# Design review of a minibinder against a bacterial DUF1330 protein

The site on this bacterial DUF1330 domain-containing protein poses a mixed chemical problem. Nonpolar side chains on its helices and strands lie among polar amides and exposed backbone, so a binder has to cover greasy surface while supplying hydrogen bonds to the polar groups it shields from water.

Target sequence: MINIISDRNPISSLEADMAAYVIGAIQSVNDPTAFSEYQNLALPTLAKYCGTVVIGSTKIEVADGNWSPTGMVVVEFETMAKAKEWYNSPDYNPLVLRRTASADSGVIFVDGD

The starting binder has 79 residues: SKHLEELLKLVKEILDAPFKEYKKAKEKLKKYVEENGIKAEELKELIKEVGKRYSMMEDGGYLIATNFVYNFIAKLENQ

All structures and effects described here are model predictions, untested by experiment. Each variant is built on the best design so far and compared with it.

1. Asn67Gln and Ala74Ile both lie in binder helix 4. Asn67 hydrogen-bonds to the backbone of target Gly51 and Val53 and rests against Thr52 and Val53, while Ala74 grazes target Ala47. Predicted binding is greatly reduced. Gln67 keeps those bonds and reaches target Leu43, and Ile74 still only grazes Ala47, but binder Asn71 loses its bond to target Gly51. The longer amide may disturb the local fit, though neither replacement is tested alone.

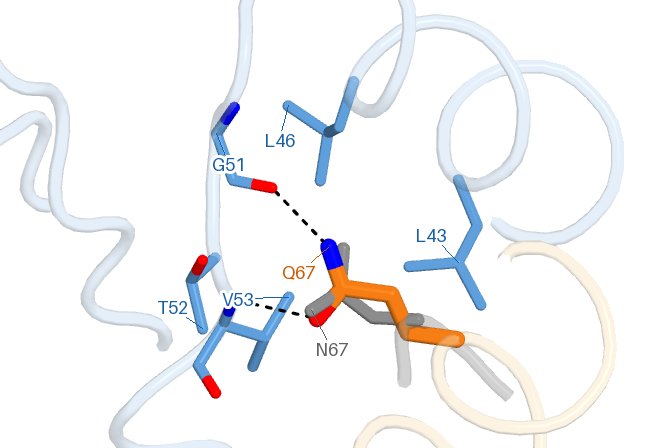
Asn67Gln beside target Gly51, Thr52 and Val53, with the old side chain gray, the new one orange and target residues blue. Only one of the repeated predictions is pictured each time, with dashes for its possible hydrogen bonds; the text follows the consensus of the predictions, so the two can differ.

2. Ile64Trp and Tyr70Leu alter two helix 4 contacts, Ile64 with target Val53 and Tyr70 with target Leu43 and Pro44. By the model, this variant is far less likely to bind. It has no reliable placement on the target, so crowding by tryptophan and loss of the tyrosine ring are only possible explanations.

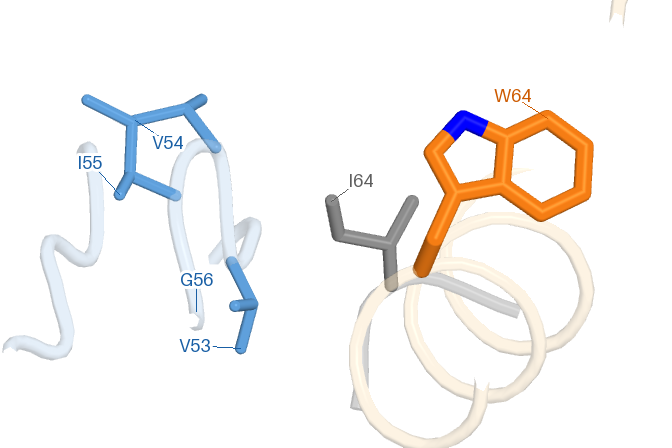
Ile64Trp near target Val53, Val54, Ile55 and Gly56.

3. Leu63Trp and Asn71Tyr put aromatic rings on helix 4. Leu63 lies against target Leu43 and Val73, while Asn71 touches target Ala47 and bonds to the Gly51 backbone. The pair is predicted to weaken binding. Trp63 adds contact with target Val53 and a hydrogen bond to Gln39, whereas Tyr71 meets target Ala47 and Cys50 without the backbone bond. The added bulk may fit poorly despite touching more of the target.

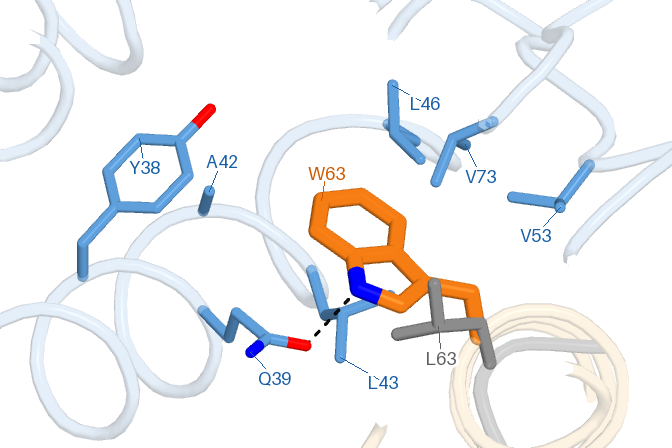
Leu63Trp among target Gln39, Leu43, Val53 and Val73.

4. Leu63Met and Thr66Glu replace two helix 4 residues that meet target Leu43, with Leu63 also touching Val73. A weaker binder is expected. Both keep their partners and Met63 reaches target Gly56, but binder Met56 leaves target Gln39. A charge beside nonpolar Leu43, or the flexibility of methionine, could be responsible.

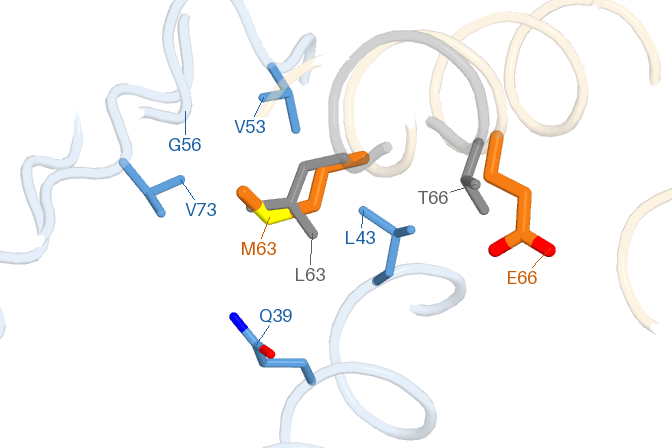
Leu63Met and Thr66Glu with target Gln39, Leu43, Gly56 and Val73.

5. Ile64Glu puts a carboxylate where isoleucine meets target Val53, and Tyr70Phe removes the hydroxyl from the ring lying on target Leu43 and Pro44. Predicted binding is much weaker, and no dependable arrangement of the complex emerges. Burying a charge against valine is a plausible cause, although the missing hydroxyl may contribute.

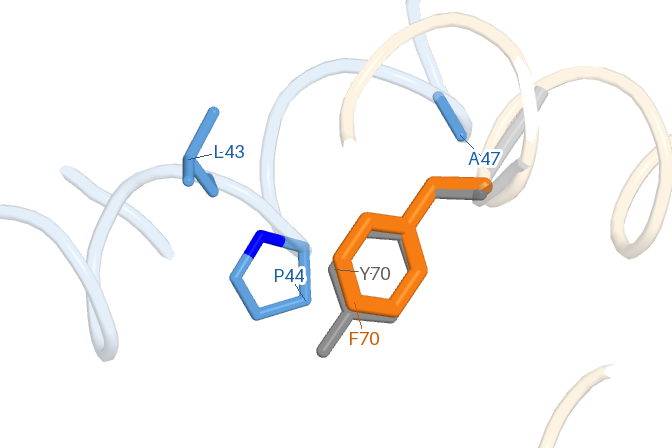
Tyr70Phe near target Leu43, Pro44 and Ala47, with the variant overlaid on the earlier design's pose.

6. Gly51Ile adds a side chain in binder helix 3, where the glycine has no consistent target contact. The replacement is predicted to strengthen binding and is carried forward. Ile51 only brushes target Asn40, while binder Met56 and Thr66 lose their packing against target Gln39 and Leu43, respectively. These contacts do not explain the gain; replacing a flexible glycine may steady the helix.

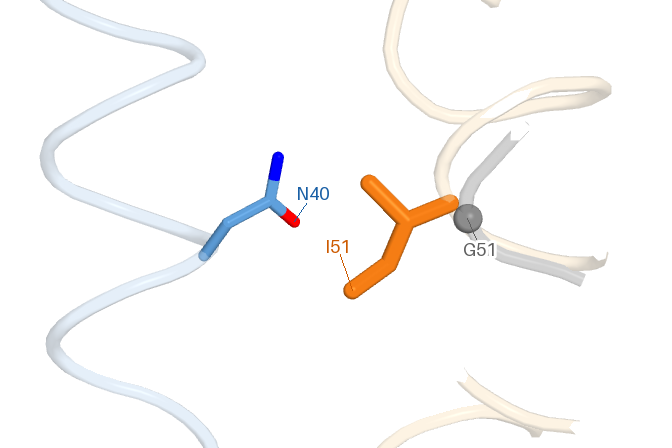
Binder Gly51Ile beside target Asn40.

7. Asn67Ser shortens the helix 4 residue that bonds to the backbone of target Gly51 and Val53. The variant is expected to be a much weaker binder. Serine retains the bond and contact with Val53 but lets go of Gly51 and Thr52. New contacts from binder Ile64 to target Val54 and binder Asn71 to target Thr52 do not compensate, suggesting that asparagine's ability to bridge two backbone sites matters.

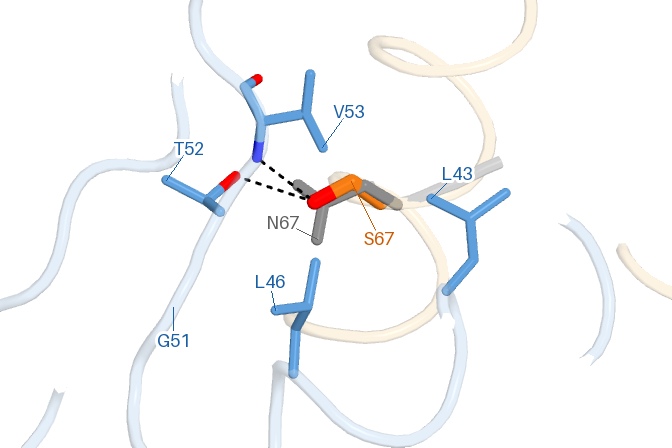
Asn67Ser against target Gly51, Thr52 and Val53.

8. Ile51His changes the binder residue that brushes target Asn40, and Tyr70Val removes the ring covering target Leu43 and Pro44. Binding becomes far less likely in the model, which cannot place the binder with any certainty. Valine is probably too short to cover this patch and suits a helix less well, but histidine may share the blame.

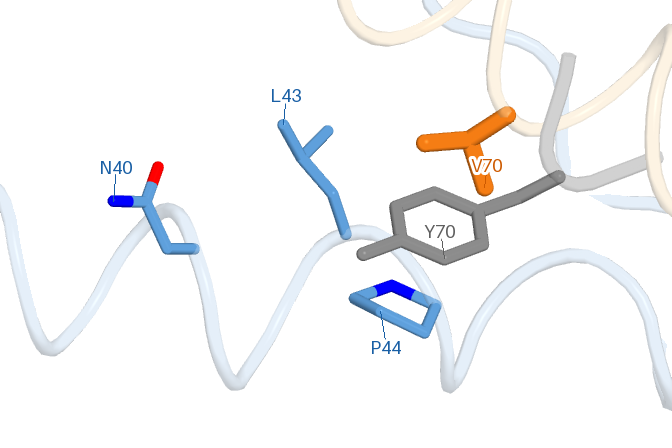
Tyr70Val near target Asn40, Leu43 and Pro44.

9. Glu58Phe lies in the binder loop before helix 4, where the glutamate's backbone hydrogen-bonds to target Thr58. Predicted binding is improved, and the replacement is kept. The ring nestles among target Ile26, Val29, Phe35, Thr58 and Gly71. The Phe58 backbone bonds to target Gln39, which binder Leu63 now touches too. This largely nonpolar pocket probably suits a phenyl ring better than a carboxylate, which is costly to remove from water.

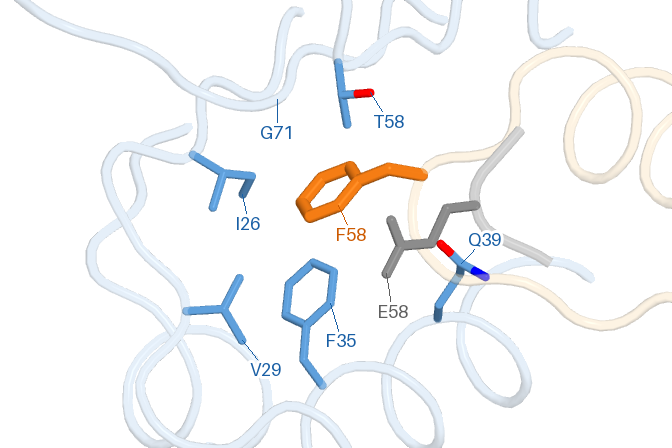
Glu58Phe among target Ile26, Val29, Phe35, Gln39, Thr58 and Gly71, with the old binder overlaid on the new pose.

10. Tyr62Leu and Asn71Gln change two hydrogen-bonding residues of helix 4, whose respective partners are target Asn40 and the target Gly51 backbone. Together they are predicted to weaken binding sharply. Gln71 keeps its contacts and adds a bond to target Thr52, but Leu62 makes no lasting contact, and binder Leu63 leaves target Gln39. Loss of the tyrosine and its bond seems the likelier cause.

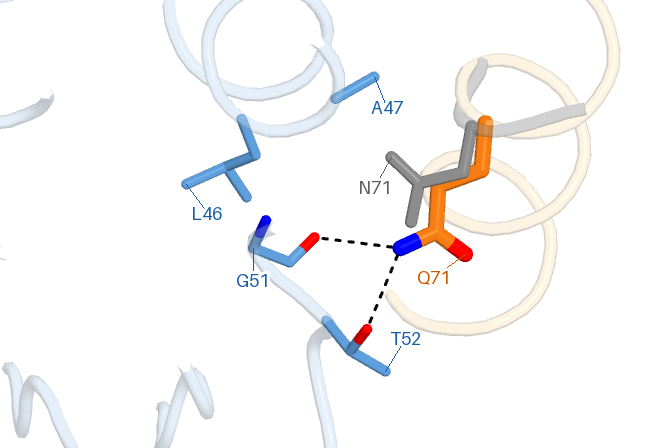
Asn71Gln beside target Ala47, Gly51 and Thr52.

11. Phe19Trp enlarges a helix 2 residue that skims target Val54 and Ile55, and Tyr70Phe again alters the ring on target Leu43 and Pro44. Predicted binding is reduced. Both positions keep the same contacts, which leaves the result unexplained. Either the tyrosine hydroxyl or the fit of tryptophan within the binder could matter.

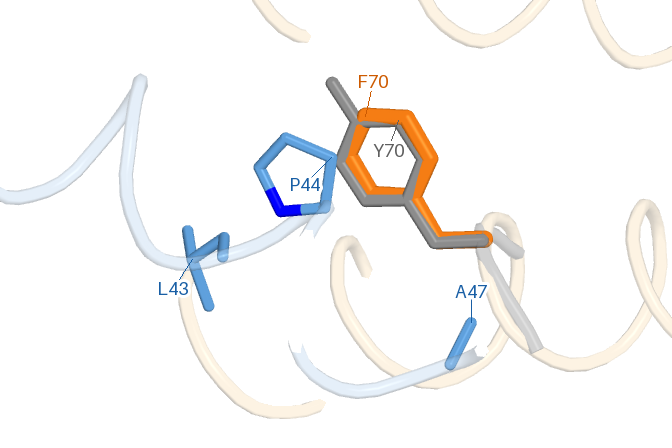
Tyr70Phe against target Leu43, Pro44 and Ala47.

12. Ser55Pro replaces a binder loop residue that hydrogen-bonds to target Asn40. This variant is less likely to bind, by the model. Proline has no persistent target contact, and binder Leu63 leaves target Gln39, although Phe58 gains target Met72 and Val73. The likely costs are the missing hydrogen bond and proline's constraint on the loop backbone.

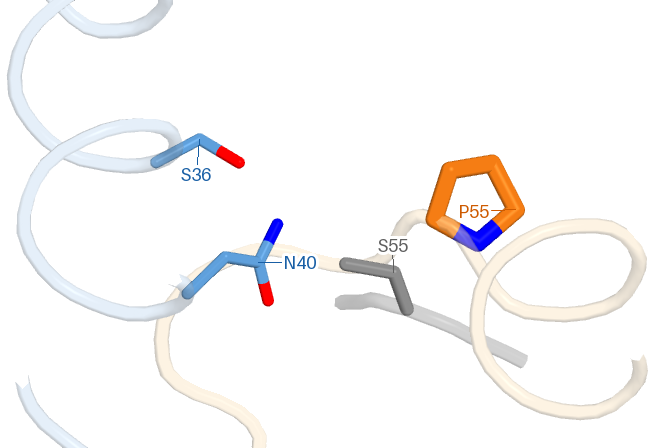
Ser55Pro near target Ser36 and Asn40.

13. Phe72Leu and Ala74Tyr sit toward the end of helix 4, where Phe72 has no regular target contact and Ala74 grazes target Ala47. The variant is expected to be a stronger binder, and both replacements are carried forward. Tyr74 lies across target Ala47 and Lys48, while Leu72 stays off the interface. Binder Met57 and Leu63 pick up target Ser36 and Val73, respectively, and Phe58 forms a backbone-to-backbone bond with target Ser57, though Asn71 loses its bond to target Gly51. The tyrosine's extra coverage is a plausible reason, but its effect cannot be separated from that of Leu72.

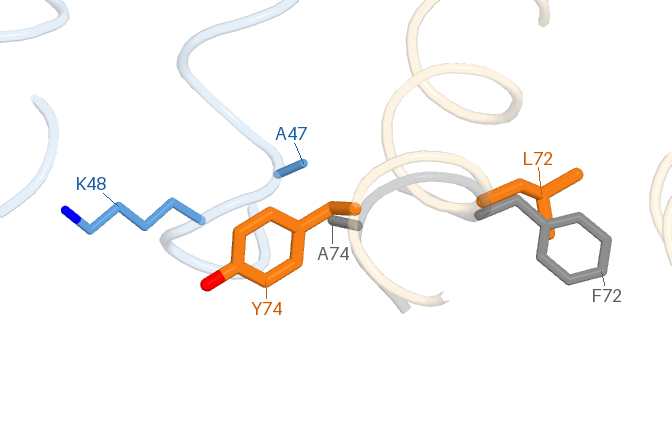
Ala74Tyr and Phe72Leu with target Ala47 and Lys48.

14. Lys30Ala trims a helix 2 residue with no stable target contact. Predicted binding is essentially unchanged, and the replacement is not kept. Ala30 touches target Ile4, near the amino terminus and outside the main site, a contact that appears to add little.

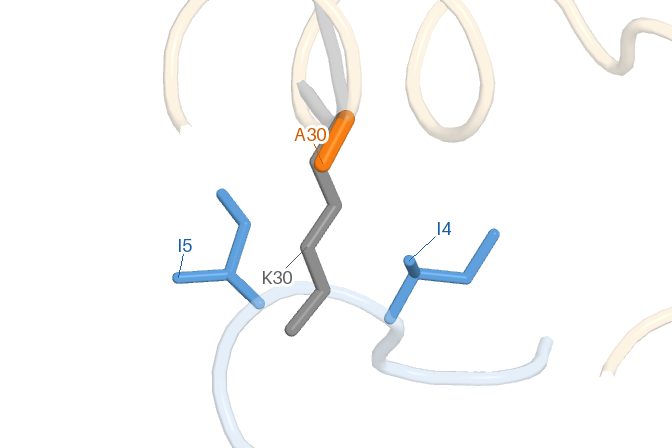
Lys30Ala near target Ile4 and Ile5, with the old binder overlaid on the new pose.

15. Thr66Val exchanges a hydroxyl for a methyl group where helix 4 lightly touches target Leu43. The model finds the variant about as likely to bind, so threonine stays. Valine sits more fully against Leu43, but the extra nonpolar contact may be too small to matter.

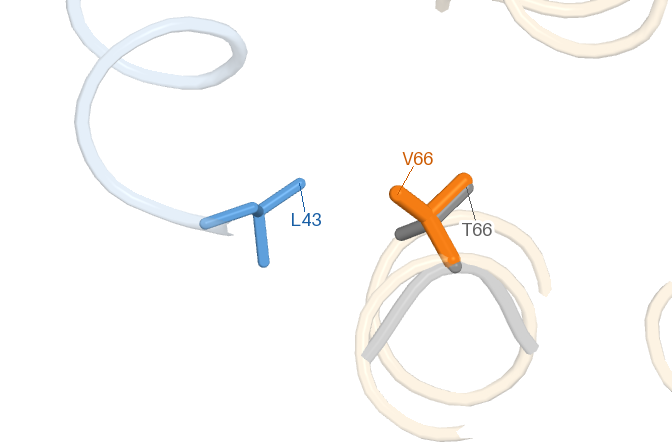
Thr66Val beside target Leu43.

16. Leu63Ile moves the branch point of the side chain touching target Gln39, Leu43 and Val73, while Tyr74Pro replaces the ring on target Ala47 and Lys48. Predicted binding falls steeply, with no trustworthy bound structure. Proline probably disrupts helix 4 as well as removing the ring, and isoleucine may also fit poorly.

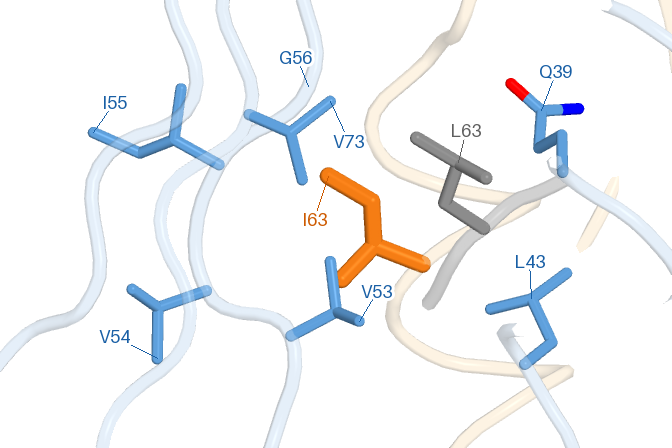
Leu63Ile near target Gln39, Leu43, Val53 and Val73, with the variant overlaid on the earlier design's pose.

17. Lys30Ala and Thr66Val are combined, replacing a lysine off the interface and a threonine that skims target Leu43. Expected binding stays about level, and neither is retained. Val66 again presses against Leu43, Ala30 makes no consistent contact, and binder Phe58 loses its backbone bond with target Ser57. The Ile4 contact does not recur, suggesting that it is incidental.

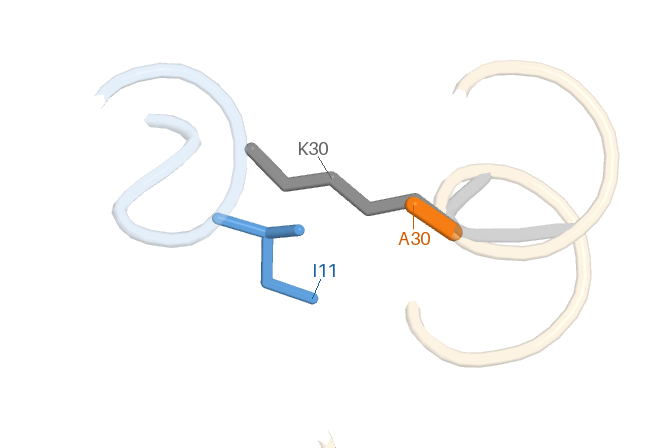
Lys30Ala with target Ile11, with the old binder overlaid on the new pose.

18. Ile64Tyr enlarges the residue against target Val53, and Tyr74Phe takes the hydroxyl off the ring on target Ala47 and Lys48. A far weaker binder is expected, and its position on the target is uncertain. As in variants 2 and 5, position 64 may need a compact nonpolar side chain, although each case includes a second replacement.

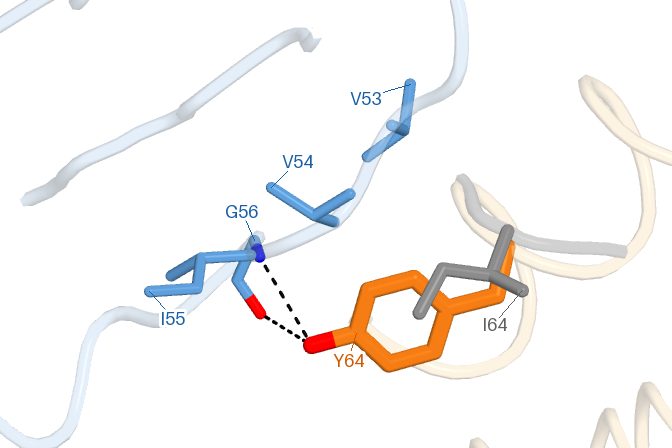
Ile64Tyr near target Val53, Val54, Ile55 and Gly56.

19. Phe58Trp enlarges the ring in the pocket lined by target Ile26, Val29 and Phe35, while Asn67Glu replaces the amide bonded to target Gly51 and Val53. Predicted binding is weaker. The binder shifts, Trp58 touches only target Thr58, and Glu67 loses the Gly51 bond. Binder Ser55, Met56 and Met57 also give up their interactions with target Asn40, Gln39 and Phe35, respectively. Tryptophan may be too large for the pocket, and a carboxylate cannot donate a hydrogen bond as an amide does.

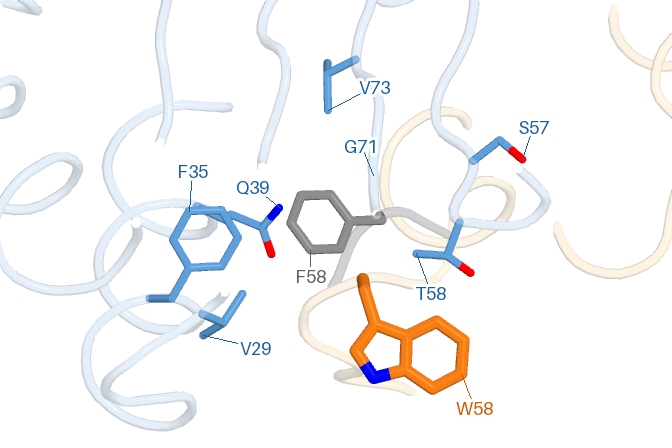
Phe58Trp with target Val29, Phe35, Gln39, Ser57 and Thr58.

The best design overall is variant 13, which carries Gly51Ile, Glu58Phe, Phe72Leu and Ala74Tyr. By the model it is far more likely to bind than the starting design, and its interface is predicted with confidence.

Final sequence: SKHLEELLKLVKEILDAPFKEYKKAKEKLKKYVEENGIKAEELKELIKEVIKRYSMMFDGGYLIATNFVYNLIYKLENQ

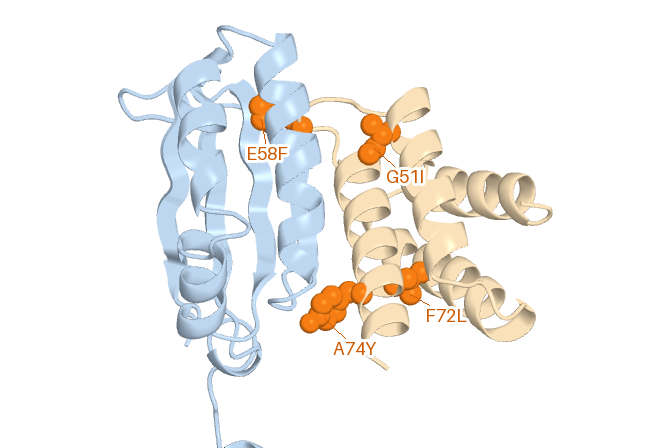
The whole final complex, with the target pale blue, the binder pale orange and side chains that differ from the start as orange spheres.

The predictions favor an interface carried by binder helix 4 and the loop before it. In the loop, they favor phenylalanine at 58 for the nonpolar pocket around target Ile26, Val29 and Phe35, and serine at 55 to bond with target Asn40. Along the helix, they favor asparagine at 67 to bridge the backbone of target Gly51 and Val53. Away from the main contacts, isoleucine is preferred to glycine at binder position 51.

The remaining preferences rest on paired replacements and are less certain. They point to tyrosine at 62 to bond with target Asn40, aliphatic Leu63 and Ile64 against target Leu43, Val73 and Val53, and tyrosines at 70 and 74 over the target surface from Leu43 to Lys48. Binder positions 30 and 66 tolerate alanine and valine, respectively, without predicted gain. The model argues against bulky rings at 63 and 64, charge at 64 or 66, smaller aliphatic residues at 62 or 70, proline at 55 or 74, tryptophan at 58, and a longer or shorter side chain at 67.